Biochemist: The target is a bacterial DUF5615 domain-containing protein: MKLLFDHNLSPRLVERLVDLYPNSNHLYLMGLDQASDQVIWETAKLQDYLIVTKDSDFNELLILKGFPPKIIWIRLGNCTTKAIESLLRDNYEIILTFLQNNVMRIIALS

The starting binder is an antibody Fv: VH: QVQLQQSGPGLVKPSQTLSLTCAISGDSVSNTRNLWNWIRQSPSRGLEWLGRIFYPVGWYNDYALSVKSRITINPDTSKNQFSLQLNSVTPEDTAVYYCARRSNQYSPGTDIWGQGTLVTVSS VL: DIQMTQSPSSLSASVGDRVTITCRASQTVDYLLAWYQQKPGKAPKLLIYAADNLQSGVPSRFSGSGSGTDFTLTISSLQPEDFATYYCQQYYGLYTFGQGTKVEIK

Where does it sit?

Structural biologist: On a patch of helices and loops. The light chain meets S10, P11, R12, E15 and Y28. CDR-H3 reaches V14, E15, V18, N25 and L29, while CDR-H2 covers G31 to D33 and the helix from V39 to Q47. Numbering is sequential along each chain; H: and L: mark the antibody's heavy and light chains, and target residues have no prefix. The structures are computed, and binding changes are judged by a prediction model's score for the interface, with no laboratory measurement.

Biochemist: What happens with R to E at position H:52 and Y to S at position H:60?

Structural biologist: That mutant is predicted to bind far more weakly than the start, and has no reliable pose. H:R52 pairs with D33 and hydrogen-bonds to the G31 backbone, while H:Y60 rests on V39. Glutamate may repel D33 and serine may fall short of V39, but the effects can't be separated.

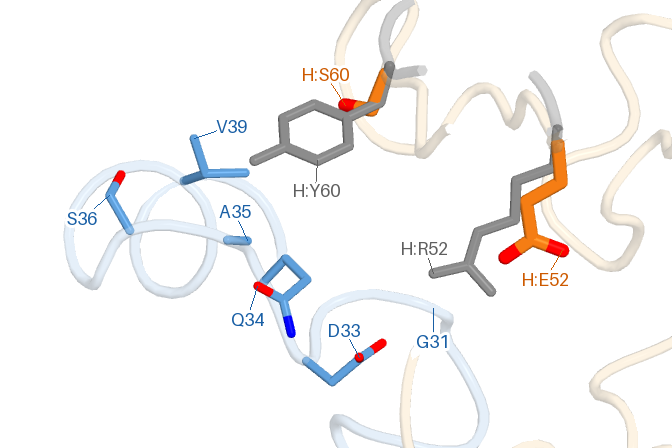
R to E at H:52 and Y to S at H:60, overlaid on the earlier pose near G31, D33 and V39, with old side chains gray, new ones orange and target residues blue. These views use one predicted model apiece and draw its polar contacts as dashes; some don't hold up in repeat predictions, and the text doesn't count them.

Biochemist: And Y to M at position H:60, alone?

Structural biologist: It is superior by the score and becomes the best design so far. Methionine keeps the V39 contact and adds L32, plausibly because its flexible, nonpolar chain fits between them. The gain comes despite losing the H:R52 salt bridge and H:F54's contact with L32.

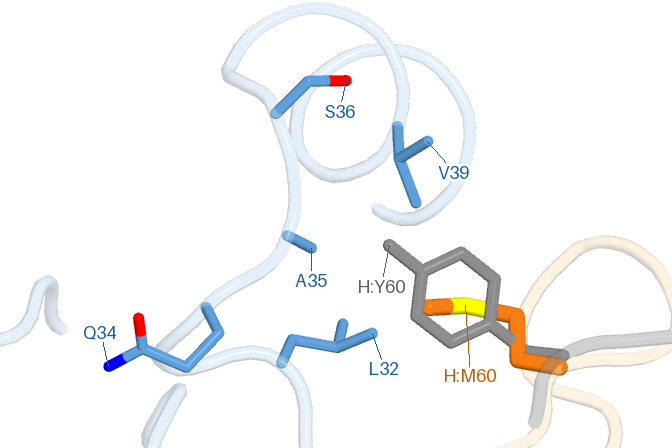
Y to M at H:60, beside target L32 and V39.

Biochemist: What about Y to M at position H:106 with L to E at position L:32?

Structural biologist: Predicted binding is much weaker, so both are dropped. No dependable pose emerges. In the parent, H:Y106 hydrogen-bonds to N23 and L:L32 nestles against P11, Y28 and L29. A charge in that greasy patch is probably costly, though losing the tyrosine may matter too.

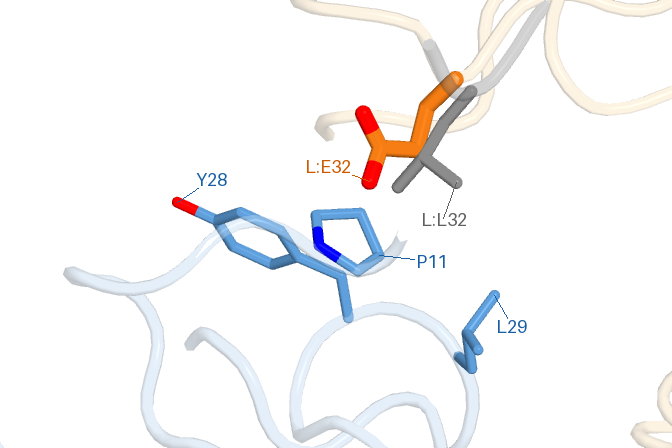
L to E at L:32, overlaid on the earlier pose near P11, Y28 and L29.

Biochemist: V to I at position H:29, plus Y to I at position L:31?

Structural biologist: This mutant is predicted to bind more tightly, and both changes carry forward. Neither residue at H:29 touches the target steadily. At L:31, isoleucine keeps tyrosine's contact with R12 and adds P11, a suitable nonpolar partner, though the credit may be shared. The H:R52 salt bridge returns, while the L:D52–R12 salt bridge and an H:N104–N25 hydrogen bond go.

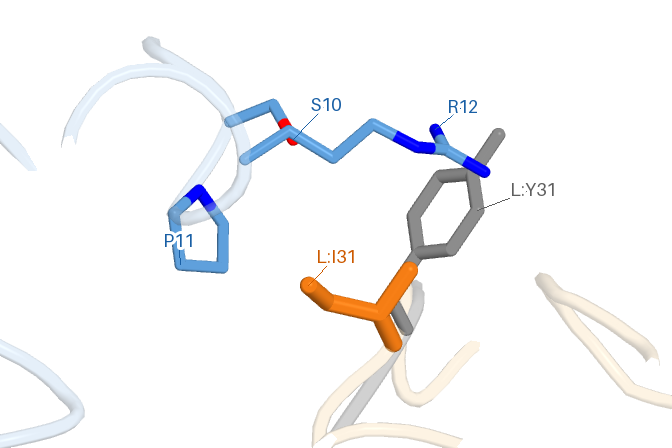
Y to I at L:31, beside P11 and R12.

Biochemist: How do S to L at position H:107 and N to K at position L:53 fare?

Structural biologist: The pair is superior by the score, making this the best design so far. Serine has no lasting contact, whereas leucine reaches V14, E15 and L29. Asparagine only grazes E15, whereas the longer, positive lysine forms a salt bridge with it. Either could help. H:R102 and H:Y106 also settle against L29 and E15 respectively, while H:R52 lets go of G31 and D33.

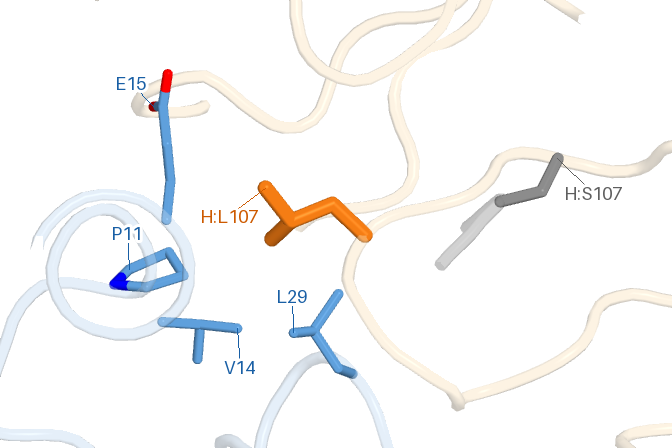
S to L at H:107 near V14, E15 and L29, with the old binder overlaid on the new pose.

Biochemist: Take L to W at position L:32 with Y to D at position L:92.

Structural biologist: It is far inferior by the score, and neither stays. The model cannot place it with confidence. Tryptophan may crowd the space leucine fills by P11 and L29, and aspartate puts a charge where tyrosine lies against Y28.

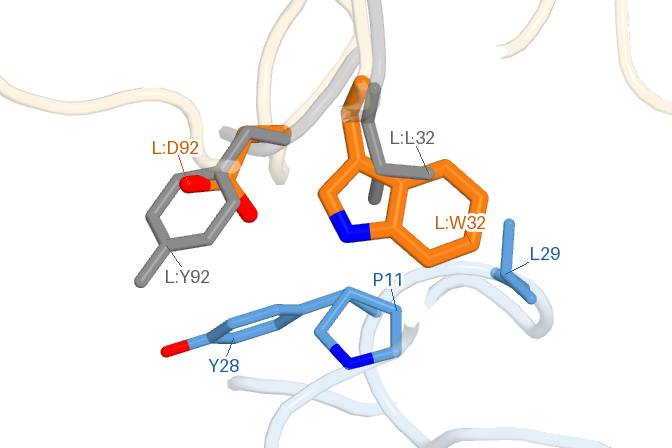
L to W at L:32 and Y to D at L:92, overlaid on the earlier pose near P11, Y28 and L29.

Biochemist: And R to N at position H:33 with Y to M at position L:92?

Structural biologist: Tighter binding is predicted, so both join the best design so far. H:33 makes no steady contact before or after, and methionine lies against Y28 just as tyrosine does. A ring is evidently optional there, but the contacts don't explain the gain.

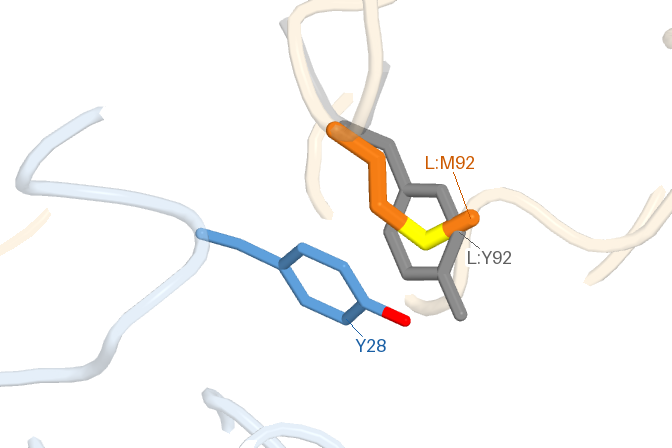
Y to M at L:92, beside Y28.

Biochemist: What of N to L at position H:104 and D to L at position L:30?

Structural biologist: The mutant is predicted to bind far more weakly and is set aside. Its pose is uncertain. H:N104 normally touches M30 and makes a backbone hydrogen bond with N25, while L:D30 touches P11 and hydrogen-bonds to S10. Leucine side chains cannot hydrogen-bond, so either site may miss its polar residue.

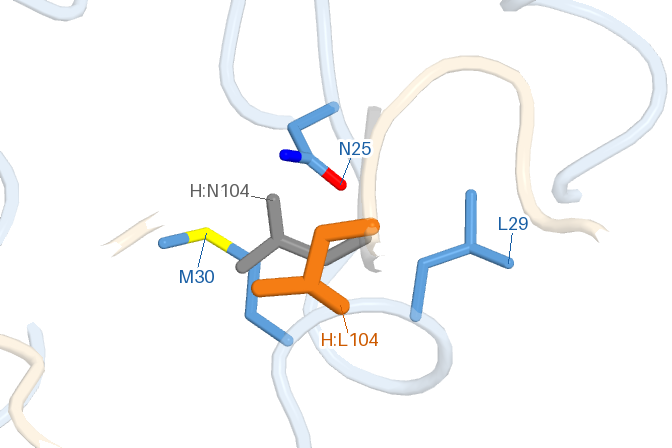
N to L at H:104, overlaid on the earlier pose near N25, L29 and M30.

Biochemist: P to D at position H:56?

Structural biologist: By the score it is far inferior, so proline stays. Proline sits on L32, with its backbone hydrogen-bonded to Q47. With aspartate the pose shifts, leaving it brushing target R105 and I106, and contacts with Q47, L32 and M30 disappear elsewhere. Proline's rigid, nonpolar ring probably helps seat this loop.

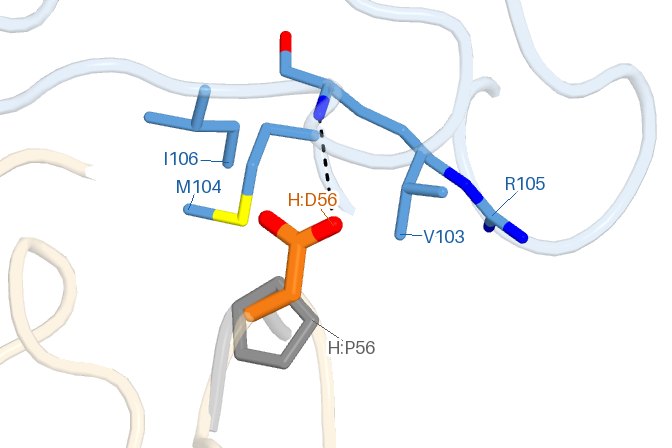
P to D at H:56 near target R105 and I106, with the old binder overlaid on the new pose.

Biochemist: R to A at position H:102, together with I to V at position L:31?

Structural biologist: Weaker binding is predicted, and neither is kept. Arginine lies against L29 and hydrogen-bonds to its backbone; alanine does neither. Valine still touches R12, so the arginine is the likelier loss. H:N104 and H:Y106 gain hydrogen bonds, but CDR-H3 gives up contacts with V14 and E15.

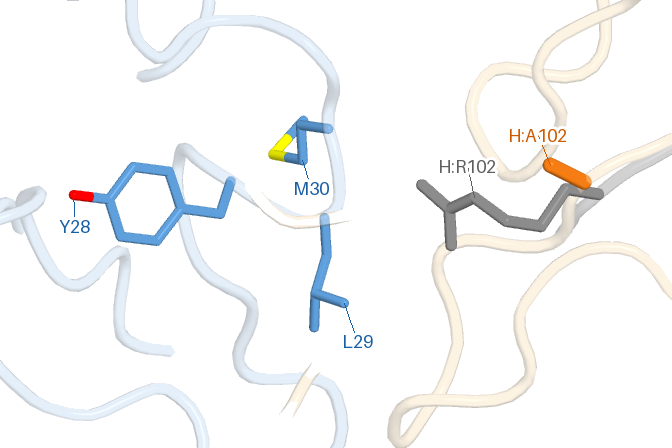
R to A at H:102, beside Y28, L29 and M30.

Biochemist: How about N to F at position H:104 by itself?

Structural biologist: It is inferior by the score, so asparagine remains. The ring touches N25, L29 and M30, but the backbone hydrogen bond with N25 goes. H:Y106 leaves V14 and E15, and H:L107 leaves V14. Extra nonpolar bulk here seems to unsettle the rest of the loop.

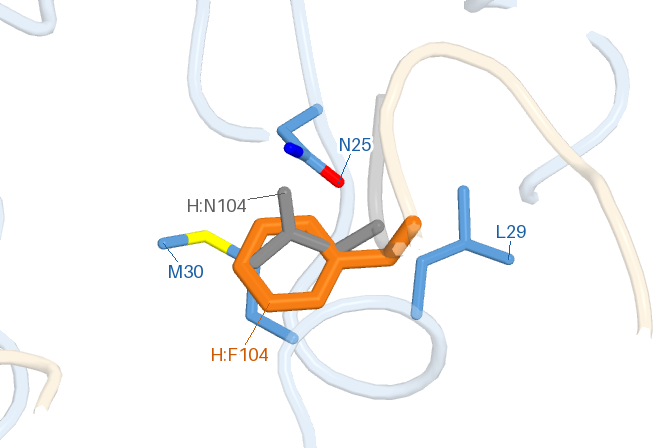
N to F at H:104, beside N25, L29 and M30.

Biochemist: V to S at position H:57?

Structural biologist: Predicted binding is about the same, and valine stays. Valine touches E42 and L46; serine keeps E42 and swaps L46 for a hydrogen bond with T43, while H:L107 slips off V14. This partly polar stretch of helix appears to accept either chemistry.

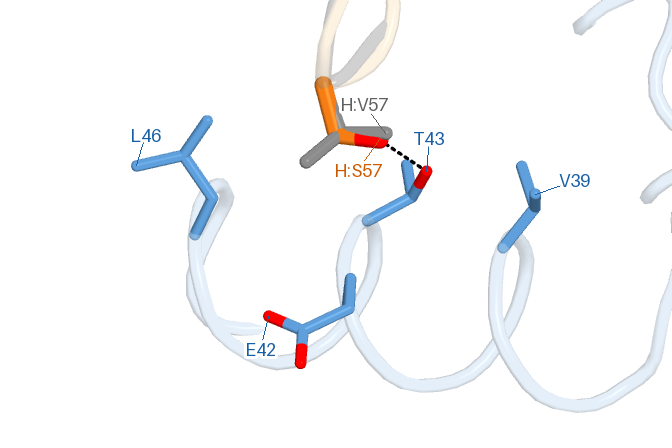
V to S at H:57, beside E42, T43 and L46.

Biochemist: What about L to Y at position H:35 and P to T at position H:56?

Structural biologist: Together they are predicted to bind much more weakly, and are discarded. Leucine only skims L29 to G31, while tyrosine contacts M30 and hydrogen-bonds to its backbone. Threonine, however, loses proline's hold on L32 and Q47, and CDR-H3 loses contacts with N25, L29 and M30. That fits a need for proline, although tyrosine could also be displacing CDR-H3.

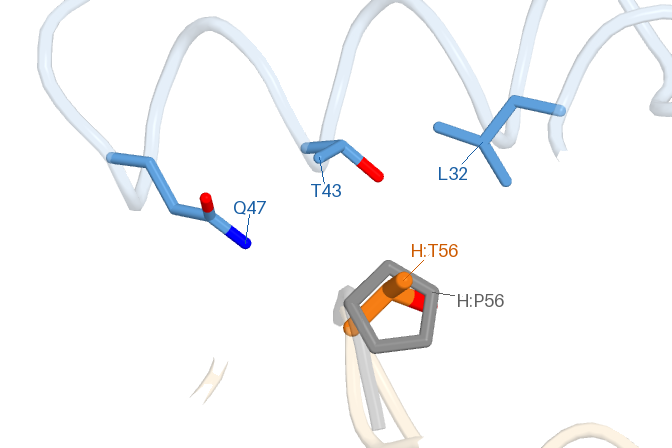
P to T at H:56, beside L32, T43 and Q47.

Biochemist: And M to F at position H:60?

Structural biologist: The score is essentially unchanged, so methionine is retained. In the best design so far it touches L32, whereas phenylalanine touches V39. Either nonpolar contact seems to serve, though that doesn't explain why the similar tyrosine does less well than methionine.

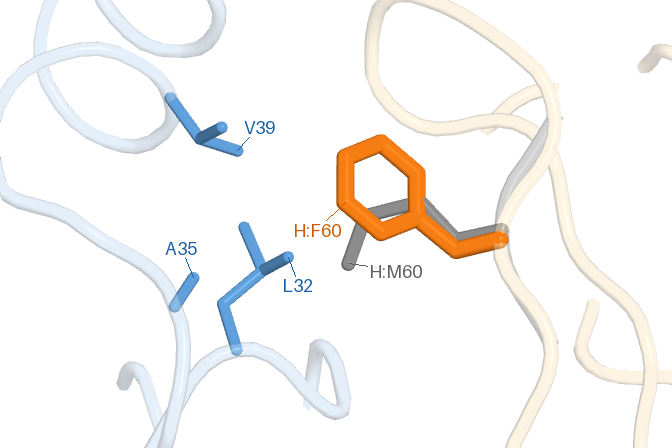
M to F at H:60, beside L32, A35 and V39.

Biochemist: Y to S at position H:106, with L to F at position L:32?

Structural biologist: That mutant is far inferior by the score and goes no further. Phenylalanine keeps leucine's partners, P11, Y28 and L29, but serine abandons tyrosine's V14 and E15 and merely brushes L29. The lost ring is a plausible cause, though phenylalanine may contribute, since the neighboring L:D30 loses its bond to S10.

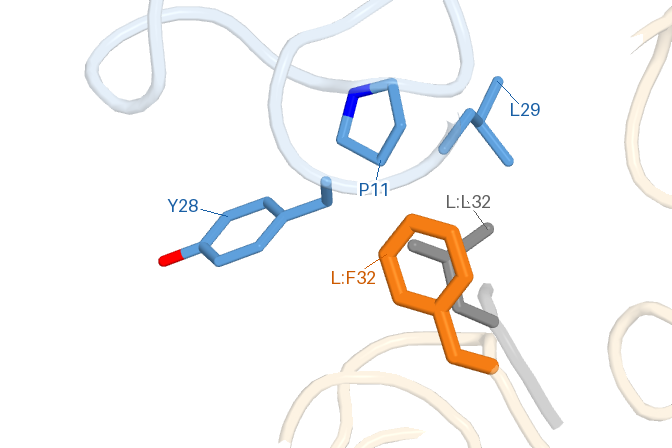
L to F at L:32, beside P11, Y28 and L29.

Biochemist: F to S at position H:54 and R to E at position H:102?

Structural biologist: Far weaker binding is predicted, so neither is adopted. Serine gives up the ring's contact with G31 and scarcely reaches M30. Glutamate makes no steady contact and cannot donate arginine's hydrogen bond to the L29 backbone. H:R52 regains D33, apparently without compensating.

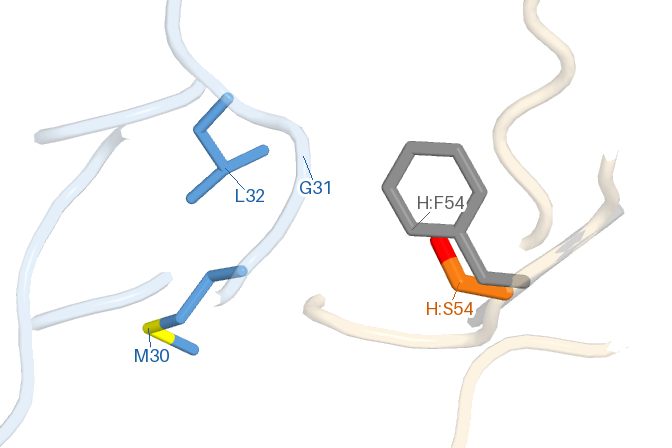
F to S at H:54, beside M30, G31 and L32.

Biochemist: And F to I at position H:54 with N to I at position H:104?

Structural biologist: This one is inferior by the score and isn't kept. The isoleucines preserve the G31, N25 and M30 contacts, H:I104 adds L29, and H:R52 recovers G31 and D33. Yet H:R102 stops resting on L29 and H:L107 leaves V14. Nonpolar bulk at H:104 may again disturb the loop, though H:54 could share the blame.

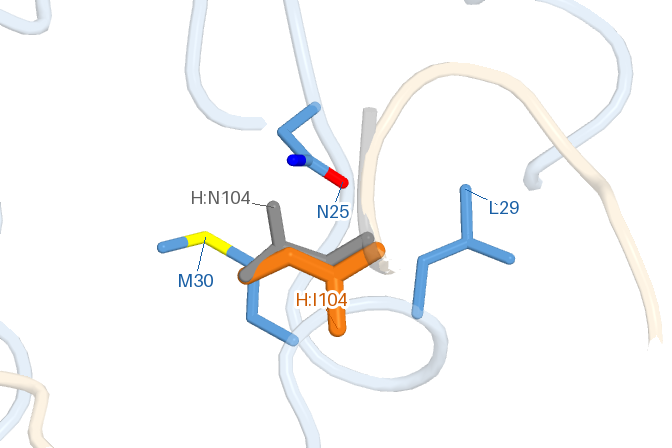
N to I at H:104, beside N25, L29 and M30.

Biochemist: Which design is best overall?

Structural biologist: The one carrying H:I29, H:N33, H:M60, H:L107, L:I31, L:K53 and L:M92. It is predicted to bind far more tightly than the start, with a confidently modelled interface.

Its sequence is: VH: QVQLQQSGPGLVKPSQTLSLTCAISGDSISNTNNLWNWIRQSPSRGLEWLGRIFYPVGWMNDYALSVKSRITINPDTSKNQFSLQLNSVTPEDTAVYYCARRSNQYLPGTDIWGQGTLVTVSS VL: DIQMTQSPSSLSASVGDRVTITCRASQTVDILLAWYQQKPGKAPKLLIYAADKLQSGVPSRFSGSGSGTDFTLTISSLQPEDFATYYCQQYMGLYTFGQGTKVEIK

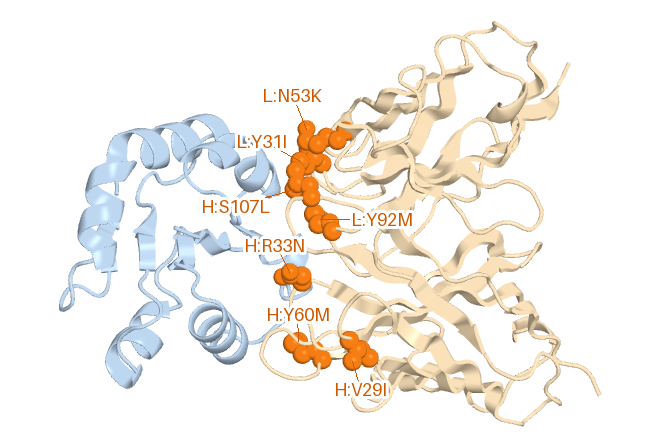
The whole final complex, with the target pale blue, the binder pale orange and side chains that differ from the start as orange spheres.

Biochemist: So what does this target want from a binder?

Structural biologist: The predictions favor nonpolar cover over P11, V14, Y28 and L29, supplied by leucines at L:32 and H:107, isoleucine at L:31, methionine at L:92 and tyrosine at H:106. Around that they favor polar partners: L:K53 for E15, L:D30 for S10, H:R102 for the L29 backbone and a small H:N104 by N25. Much of this rests on paired changes, so individual roles are inferred.

Single changes give firmer support to proline at H:56 and methionine or phenylalanine at H:60, near target L32, while H:57 takes valine or serine. The D33 salt bridge appears dispensable. The predictions argue against acidic residues beside the nonpolar patches, larger rings at L:32, shrinking H:102 or H:106, and greasy bulk at H:104, where new contacts come at the expense of the neighbors' hold on the target.